The target was the ATP-cone domain-containing protein of a Microgenomates group bacterium, and the sequence used may represent one domain of it.

Target sequence: MDIKVVKRNGKIETFDPEKIIRVLKAAGLDQVEAEKLTAKIINWLNERAKSQVTSLQIRDRVIIEIQKVDRVAAERFISYEKYKDKNYEVNY

Starting binder sequence: NEPGETEDEREDEEMERLLAEERIFMLRRFRAAAGGGPLSPEQMERAEERFEKFRPLFFEEFS

The two are predicted to dock like this:
């Protein structure tokens, strides 16, 4: 599918999954993780069934997917630390 | 009138808010990978370097 990306300045670019992979690797994902997440972006674009998307729409979707990964790790850590601290207080 | 008099100013403010939020999430991921403790100065430097590589790419690709 040939999808066009509309930038804020009005320029139109062809969607390039390698640009998404580059951003994801800069965010800390390895190549395999970046490819899997990019595939989710491509699936989302295909489900929209539209020939155009704005770069801002892609931005918002990419940020959501990155933050899901980070939030799960952070939430597990925060929950464990809260529980552990409460137990230490009881033992003292 | 609303804060951010133009759509471009409003979107730039949104970009900065998203970046600040992502920095926080990236630091949480670094801490989780390190076993949940505070990051060493070296680990903190690496995290900041990664965020500083991410920031310009985010602007370039998504504005």

The site was mostly helical, with nonpolar target residues such as Val23, Ala27 and Ile63 lying among charged ones, including Arg8, Arg59 and Asp70. A 63-residue minibinder met it with two helices and the end of its chain.

All structures were computed, and changes in binding reflected a model's assessment of each interface rather than measurements. Each variant was made from and compared with the reference, the best design up to that point. All mutations were in the binder.

## Variant 1

Phe54Val, Glu60Tyr and Glu61Tyr altered the second helix. Phe54 had rested on target Val23, Ala26 and Ala27. Both glutamates had made backbone hydrogen bonds to target Lys7, and Glu61 also touched target Lys19 and Val23. The predicted effect was much weaker binding. No reliable pose emerged, so the loss could not be traced to particular contacts.

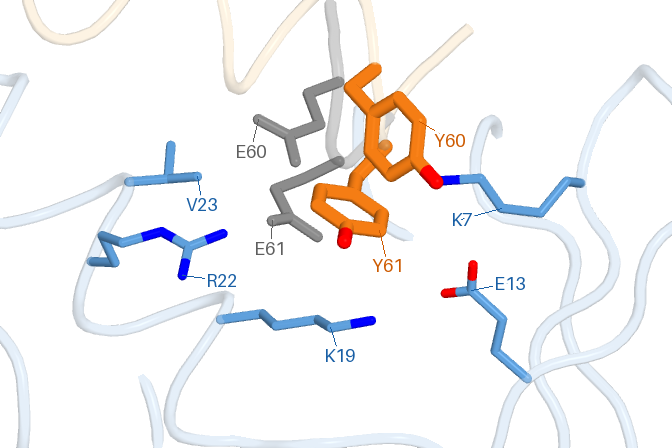
Glu61Tyr and Glu60Tyr are overlaid on the reference pose near target Lys7, Lys19 and Val23, with old side chains gray, new ones orange and target residues blue. Throughout, dashed lines are the polar contacts of just the one model drawn; the discussion ignores those that don't recur across predictions.

## Variant 2

Met26Arg replaced a contact with target Ala27, and Arg50Lys changed a residue that grazed target Ala26 and Gly28. Where both were made, predicted affinity fell sharply. The binder could not be placed with confidence. A charge beside the nonpolar alanine may have been costly, although neither mutation was tested alone.

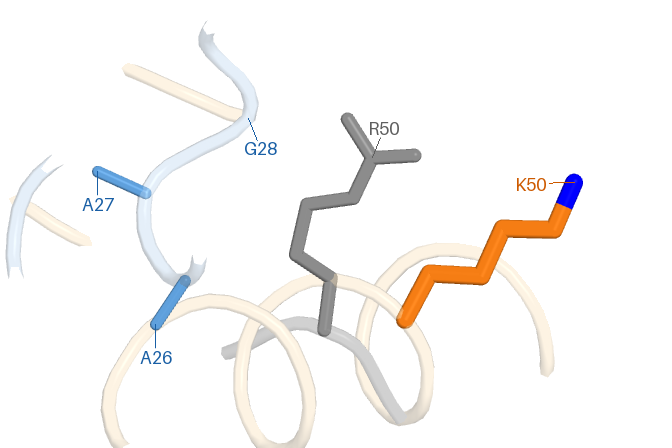
Arg50Lys is overlaid on the reference pose beside target Ala26, Ala27 and Gly28.

## Variant 3

Leu18Arg, Arg29Pro and Phe62His came together. Leu18 had leaned on target Arg59, Arg29 had formed salt bridges with target Glu33 and Asp70, and Phe62 had sat among target Ile20, Val23, Ile58, Arg59 and Val62. Introducing them was predicted to lower binding greatly. The pose was uncertain, but charge repulsion, a proline within a helix and a polar ring in a nonpolar pocket were all plausible causes.

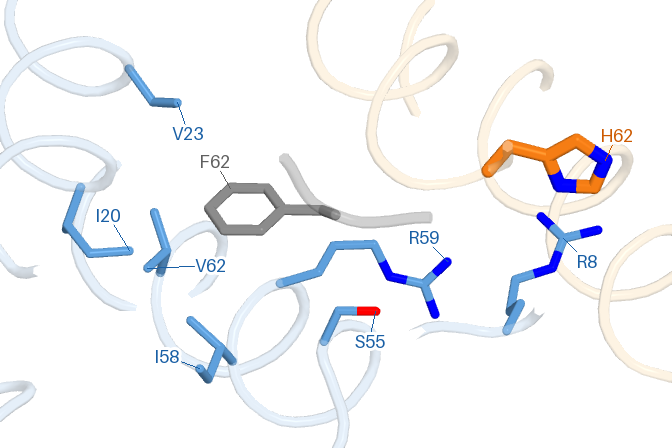
Phe62His is overlaid on the reference pose among target Ile20, Val23, Ile58, Arg59 and Val62.

## Variant 4

Lys53Tyr changed a residue with no steady target contact, Phe58Trp enlarged a ring lying against target Arg59 and Ile63, and Phe62Met replaced the ring in the pocket. Assuming the binder acquired all three, the complex was expected to be far less stable. No dependable pose resulted. The replacements for both phenylalanines were still hydrophobic, suggesting that shape also mattered.

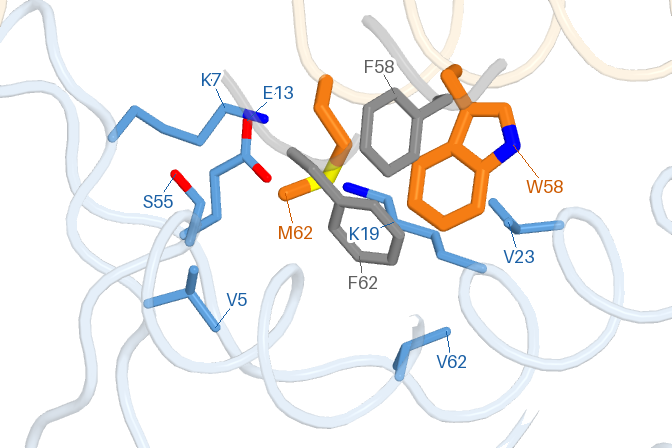
Phe62Met and Phe58Trp are overlaid on the reference pose with target Lys19, Val23, Ser55 and Val62.

## Variant 5

Glu14Asp shortened a side chain that brushed target Arg59, while Glu22Leu removed a negative charge close to target Asp70. The expected effect was much stronger binding, and this variant became the reference.

Leu22 nestled against target Ile63 and Ile66, whereas Asp14 made no steady contact. Binder Phe25 traded target Gln67 for Leu29 and Ile66, and the salt bridge to target Asp70 passed from binder Arg29 to Arg28. Replacing a repelled charge with a nonpolar group probably explained the gain, though that mutation was not isolated.

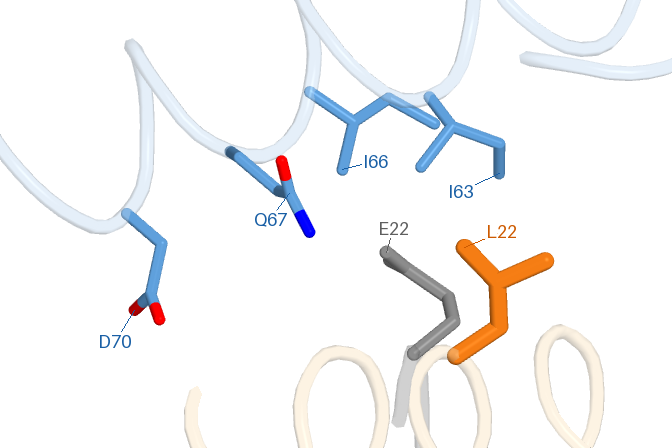
Glu22Leu is shown with target Ile63, Ile66, Gln67 and Asp70.

## Variant 6

Asp8Leu replaced a residue that held target Arg8 through a salt bridge and a backbone hydrogen bond. Where it was made, modelled affinity slipped. Leucine only grazed the arginine, and both polar interactions were gone, suggesting that this spot called for a complementary charge.

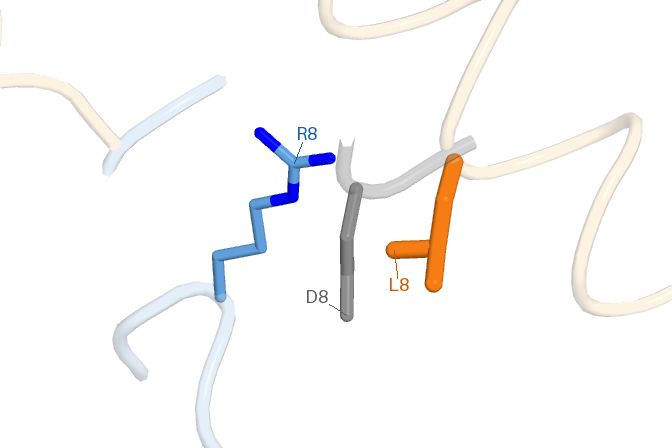
Asp8Leu is shown beside target Arg8.

## Variant 7

Glu60Gln neutralized a residue that made a backbone hydrogen bond to target Lys7. Introducing it left predicted binding about the same, and it was not kept. Glutamine preserved the bond, which presumably did not need a charged side chain.

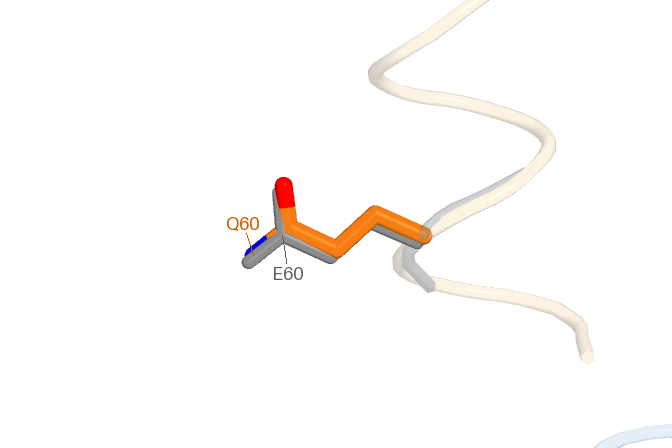
Glu60Gln is shown with no target residue near enough to draw.

## Variant 8

This variant combined Asp12Glu, Phe25Asn and Phe62His. Asp12 had paired with target Arg8, Phe25 had covered target Leu29, Ile66, Val69 and Asp70, and Phe62 had occupied its pocket. With these mutations, the complex was expected to be much less stable, and its geometry was unresolved. Making two aromatic contacts polar was a likely cause, but histidine's share remained unknown, as in variant 3.

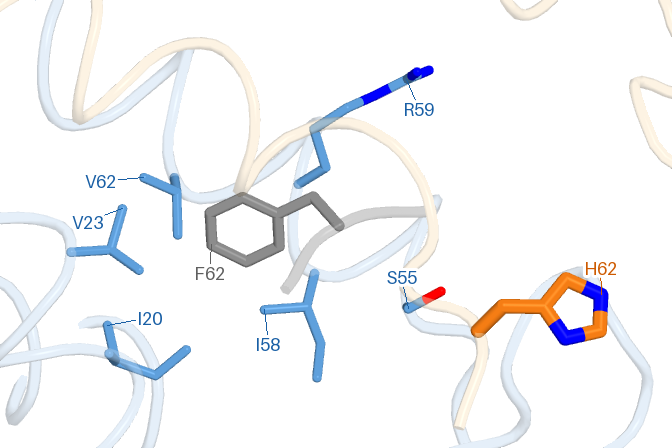
Phe62His is overlaid on the reference pose near target Ile20, Ile58, Arg59 and Val62.

## Variant 9

Arg50Ser, Phe58Gln and Glu61Tyr all lay in the second helix. Arg50 had skimmed target Ala26 and Gly28, and Phe58 had pressed on target Arg59 and Ile63. Glu61 had engaged target Lys7, Lys19, Val23 and, by a salt bridge, Arg22. The computed effect was far weaker binding. No trustworthy pose was found, and losing either the ring or the acidic group could have contributed.

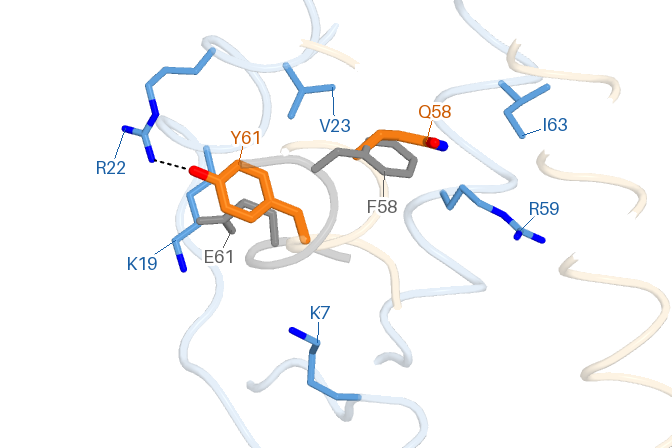
Glu61Tyr and Phe58Gln are shown with target Lys7, Lys19, Arg22, Val23, Arg59 and Ile63.

## Variant 10

Glu21Phe replaced a residue that only brushed target Gln67. Where it was made, predicted affinity climbed, and the variant became the reference.

The ring contacted target Ile63, Ile66, Gln67, Ala73, Ala74 and Phe77. Binder Ile24 also gained contacts with target Ala73 and Phe77, as did binder Arg17 with target Glu81. This single mutation probably worked by filling a largely hydrophobic hollow that glutamate had left unused.

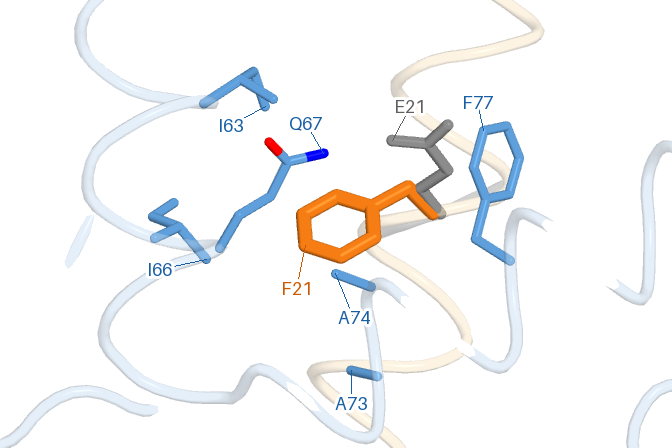
Glu21Phe is shown among target Ile63, Ile66, Ala73 and Phe77, with the earlier binder overlaid on the new pose.

## Variant 11

Asp8Ile, Ile24Gly and Phe25Val altered the first helix. Asp8 had paired with target Arg8, Ile24 had touched target Ala73, Arg76 and Phe77, and Phe25 had covered the patch around target Leu29 and Ile66. Introducing the three lowered predicted binding substantially. Ile8 and Val25 made only glancing contacts, Gly24 made no steady ones, and several neighboring interactions disappeared. Lost charge pairing and lost packing probably compounded each other.

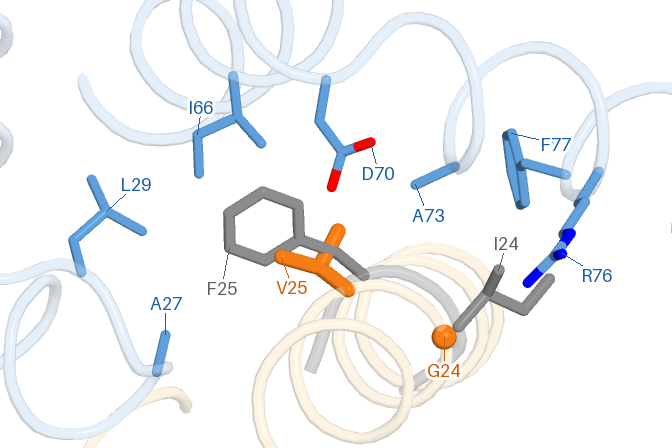
Phe25Val and Ile24Gly are shown with target Leu29, Ile66, Asp70, Ala73 and Phe77.

## Variant 12

Phe21Leu replaced the ring in the hollow. Arg28Met changed a residue that bridged to target Asp70, touched target Val72 and Ala73, and lay near the like charge of target Arg76. Assuming the binder acquired both, the complex was expected to be less stable.

Leu21 retained only target Phe77, and Met28 only target Val72. The contacts that binder Arg17 and Ile24 had gained in variant 10 vanished. Leucine seemed too small for the hollow, although the lost salt bridge could also have mattered.

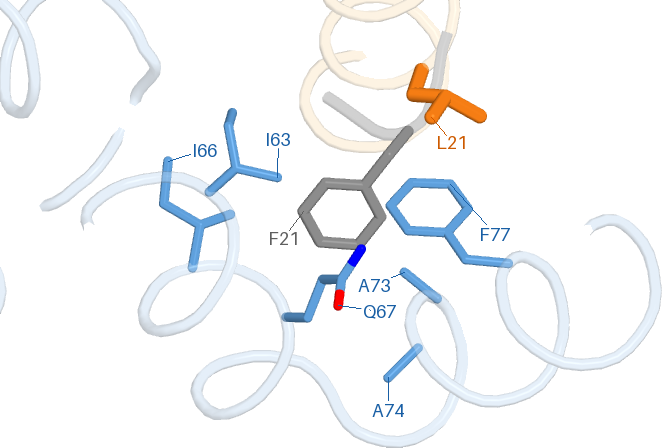
Phe21Leu is shown among target Ile63, Ile66, Ala73, Ala74 and Phe77.

## Variant 13

Glu2Ile and Glu13Arg changed residues without steady target contacts, while Asp14Glu restored the starting residue at a position grazing target Arg59. The predicted effect was stronger binding, and all three were carried into the new reference. The contacts were essentially unchanged and did not explain the gain.

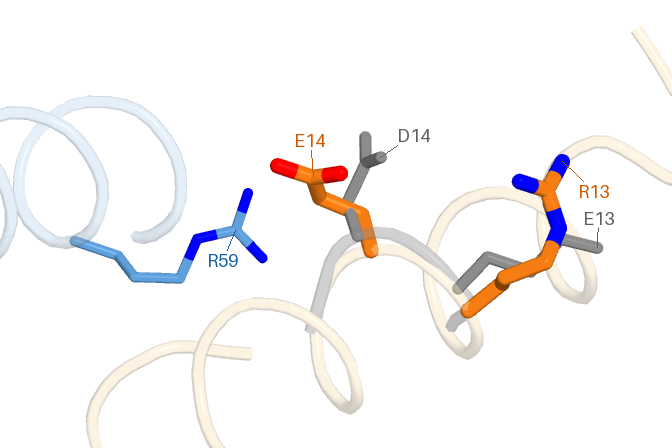
Asp14Glu and Glu13Arg are shown with target Arg59.

## Variant 14

Met44Val altered a residue with no steady target contact, and Leu57Val one that lightly touched target Val23 and Ala26. Where both were made, computed affinity was preserved, and the reference stood. Val57 still brushed target Val23, while binder Phe25 lost target Val69. Both mutated positions appeared peripheral.

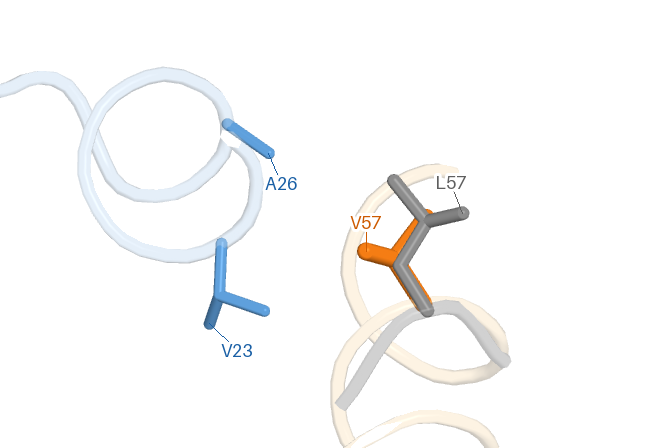
Leu57Val is shown beside target Val23 and Ala26.

## Variant 15

Met15Glu replaced a side chain resting on target Arg59. Introducing it left predicted binding intact, and it was not kept. Glu15 merely grazed target Arg8 and Arg59, forming no salt bridge. Elsewhere, gains such as a salt bridge from binder Glu61 to target Arg22 may have offset some lost packing.

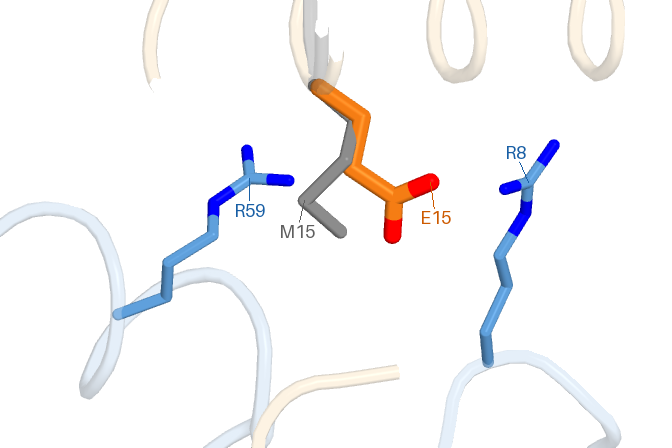
Met15Glu is shown with target Arg8 and Arg59.

## Variant 16

Ala20Tyr, Leu22Val and Arg28Asp were combined. Ala20 had just reached target Phe77, Leu22 had lain against target Ile63 and Ile66, and Arg28 had paired with target Asp70. With all three, the modelled complex was about as stable as before, and the reference was retained.

Tyr20 met target Phe77 and Tyr80, while Val22 made only faint contacts. Asp28 bridged to target Arg76 but sat near the like charge of target Asp70. Gains and losses may have cancelled, or shedding the charge at binder position 22 may have mattered more than leucine's exact fit.

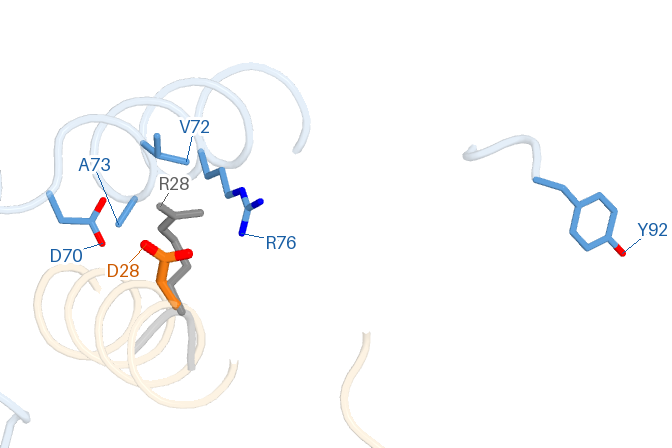
Arg28Asp is shown with target Asp70, Val72, Ala73 and Arg76.

## Variant 17

Arg10Leu changed a residue lacking steady target contact, and Leu18Ile one that rested on target Arg59 and Ile63. The expected effect was neither stronger nor weaker binding, and the pair was not kept. Isoleucine made the same contacts, as befitted its similar size and chemistry, and Leu10 found no steady partner.

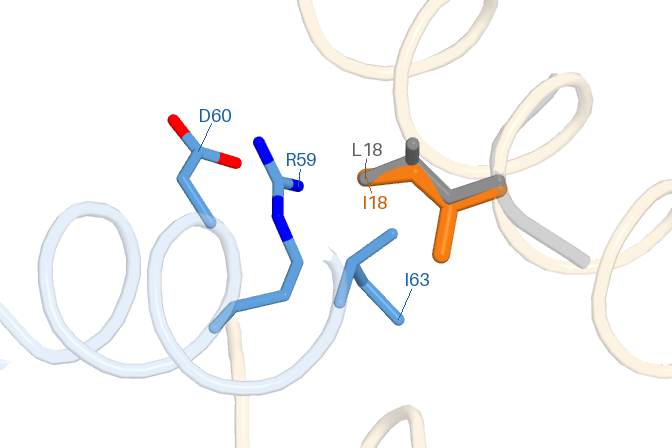
Leu18Ile is shown with target Arg59, Asp60 and Ile63.

## What the predictions favored

Variant 13 was the best overall, with far stronger predicted binding than the start. It differed by Glu2Ile, Glu13Arg, Glu21Phe and Glu22Leu.

Final binder sequence: NIPGETEDEREDREMERLLAFLRIFMLRRFRAAAGGGPLSPEQMERAEERFEKFRPLFFEEFS

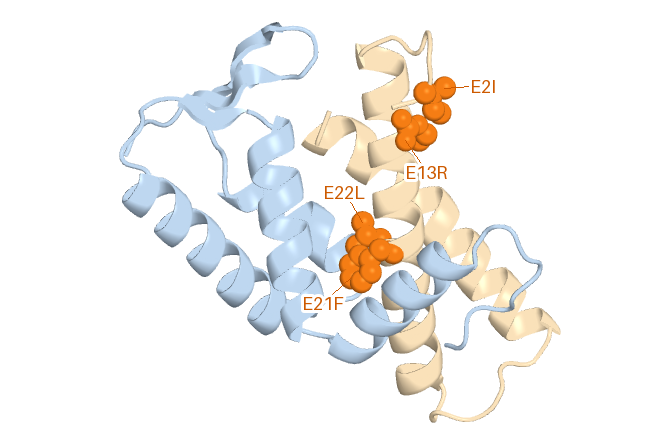
The final complex is shown with the target pale blue, the binder pale orange and side chains that differ from the start as orange spheres.

The predictions favored a broad hydrophobic face edged with complementary charges. On the binder's first helix, this meant phenylalanine at position 21, between target Ile63, Ile66 and Phe77, and a nonpolar residue at 22, supported by binder Ile24 and Phe25. On its second helix, Phe54, Phe58 and Phe62 covered the surface around target Val23 and Arg59. At the edge, binder Asp8 paired with target Arg8, and binder Glu61 met target Lys7 and Lys19. Single mutations supported the binder's Phe21 and Asp8, while the other preferences were inferred from contacts and combined mutations.

Binder positions 15, 57 and 60 tolerated the substitutions tried, and position 18 accepted isoleucine. The predictions argued against acidic residues at 21 and 22, against losing the acid at 8, and against shrinking the interface phenylalanines or making them polar.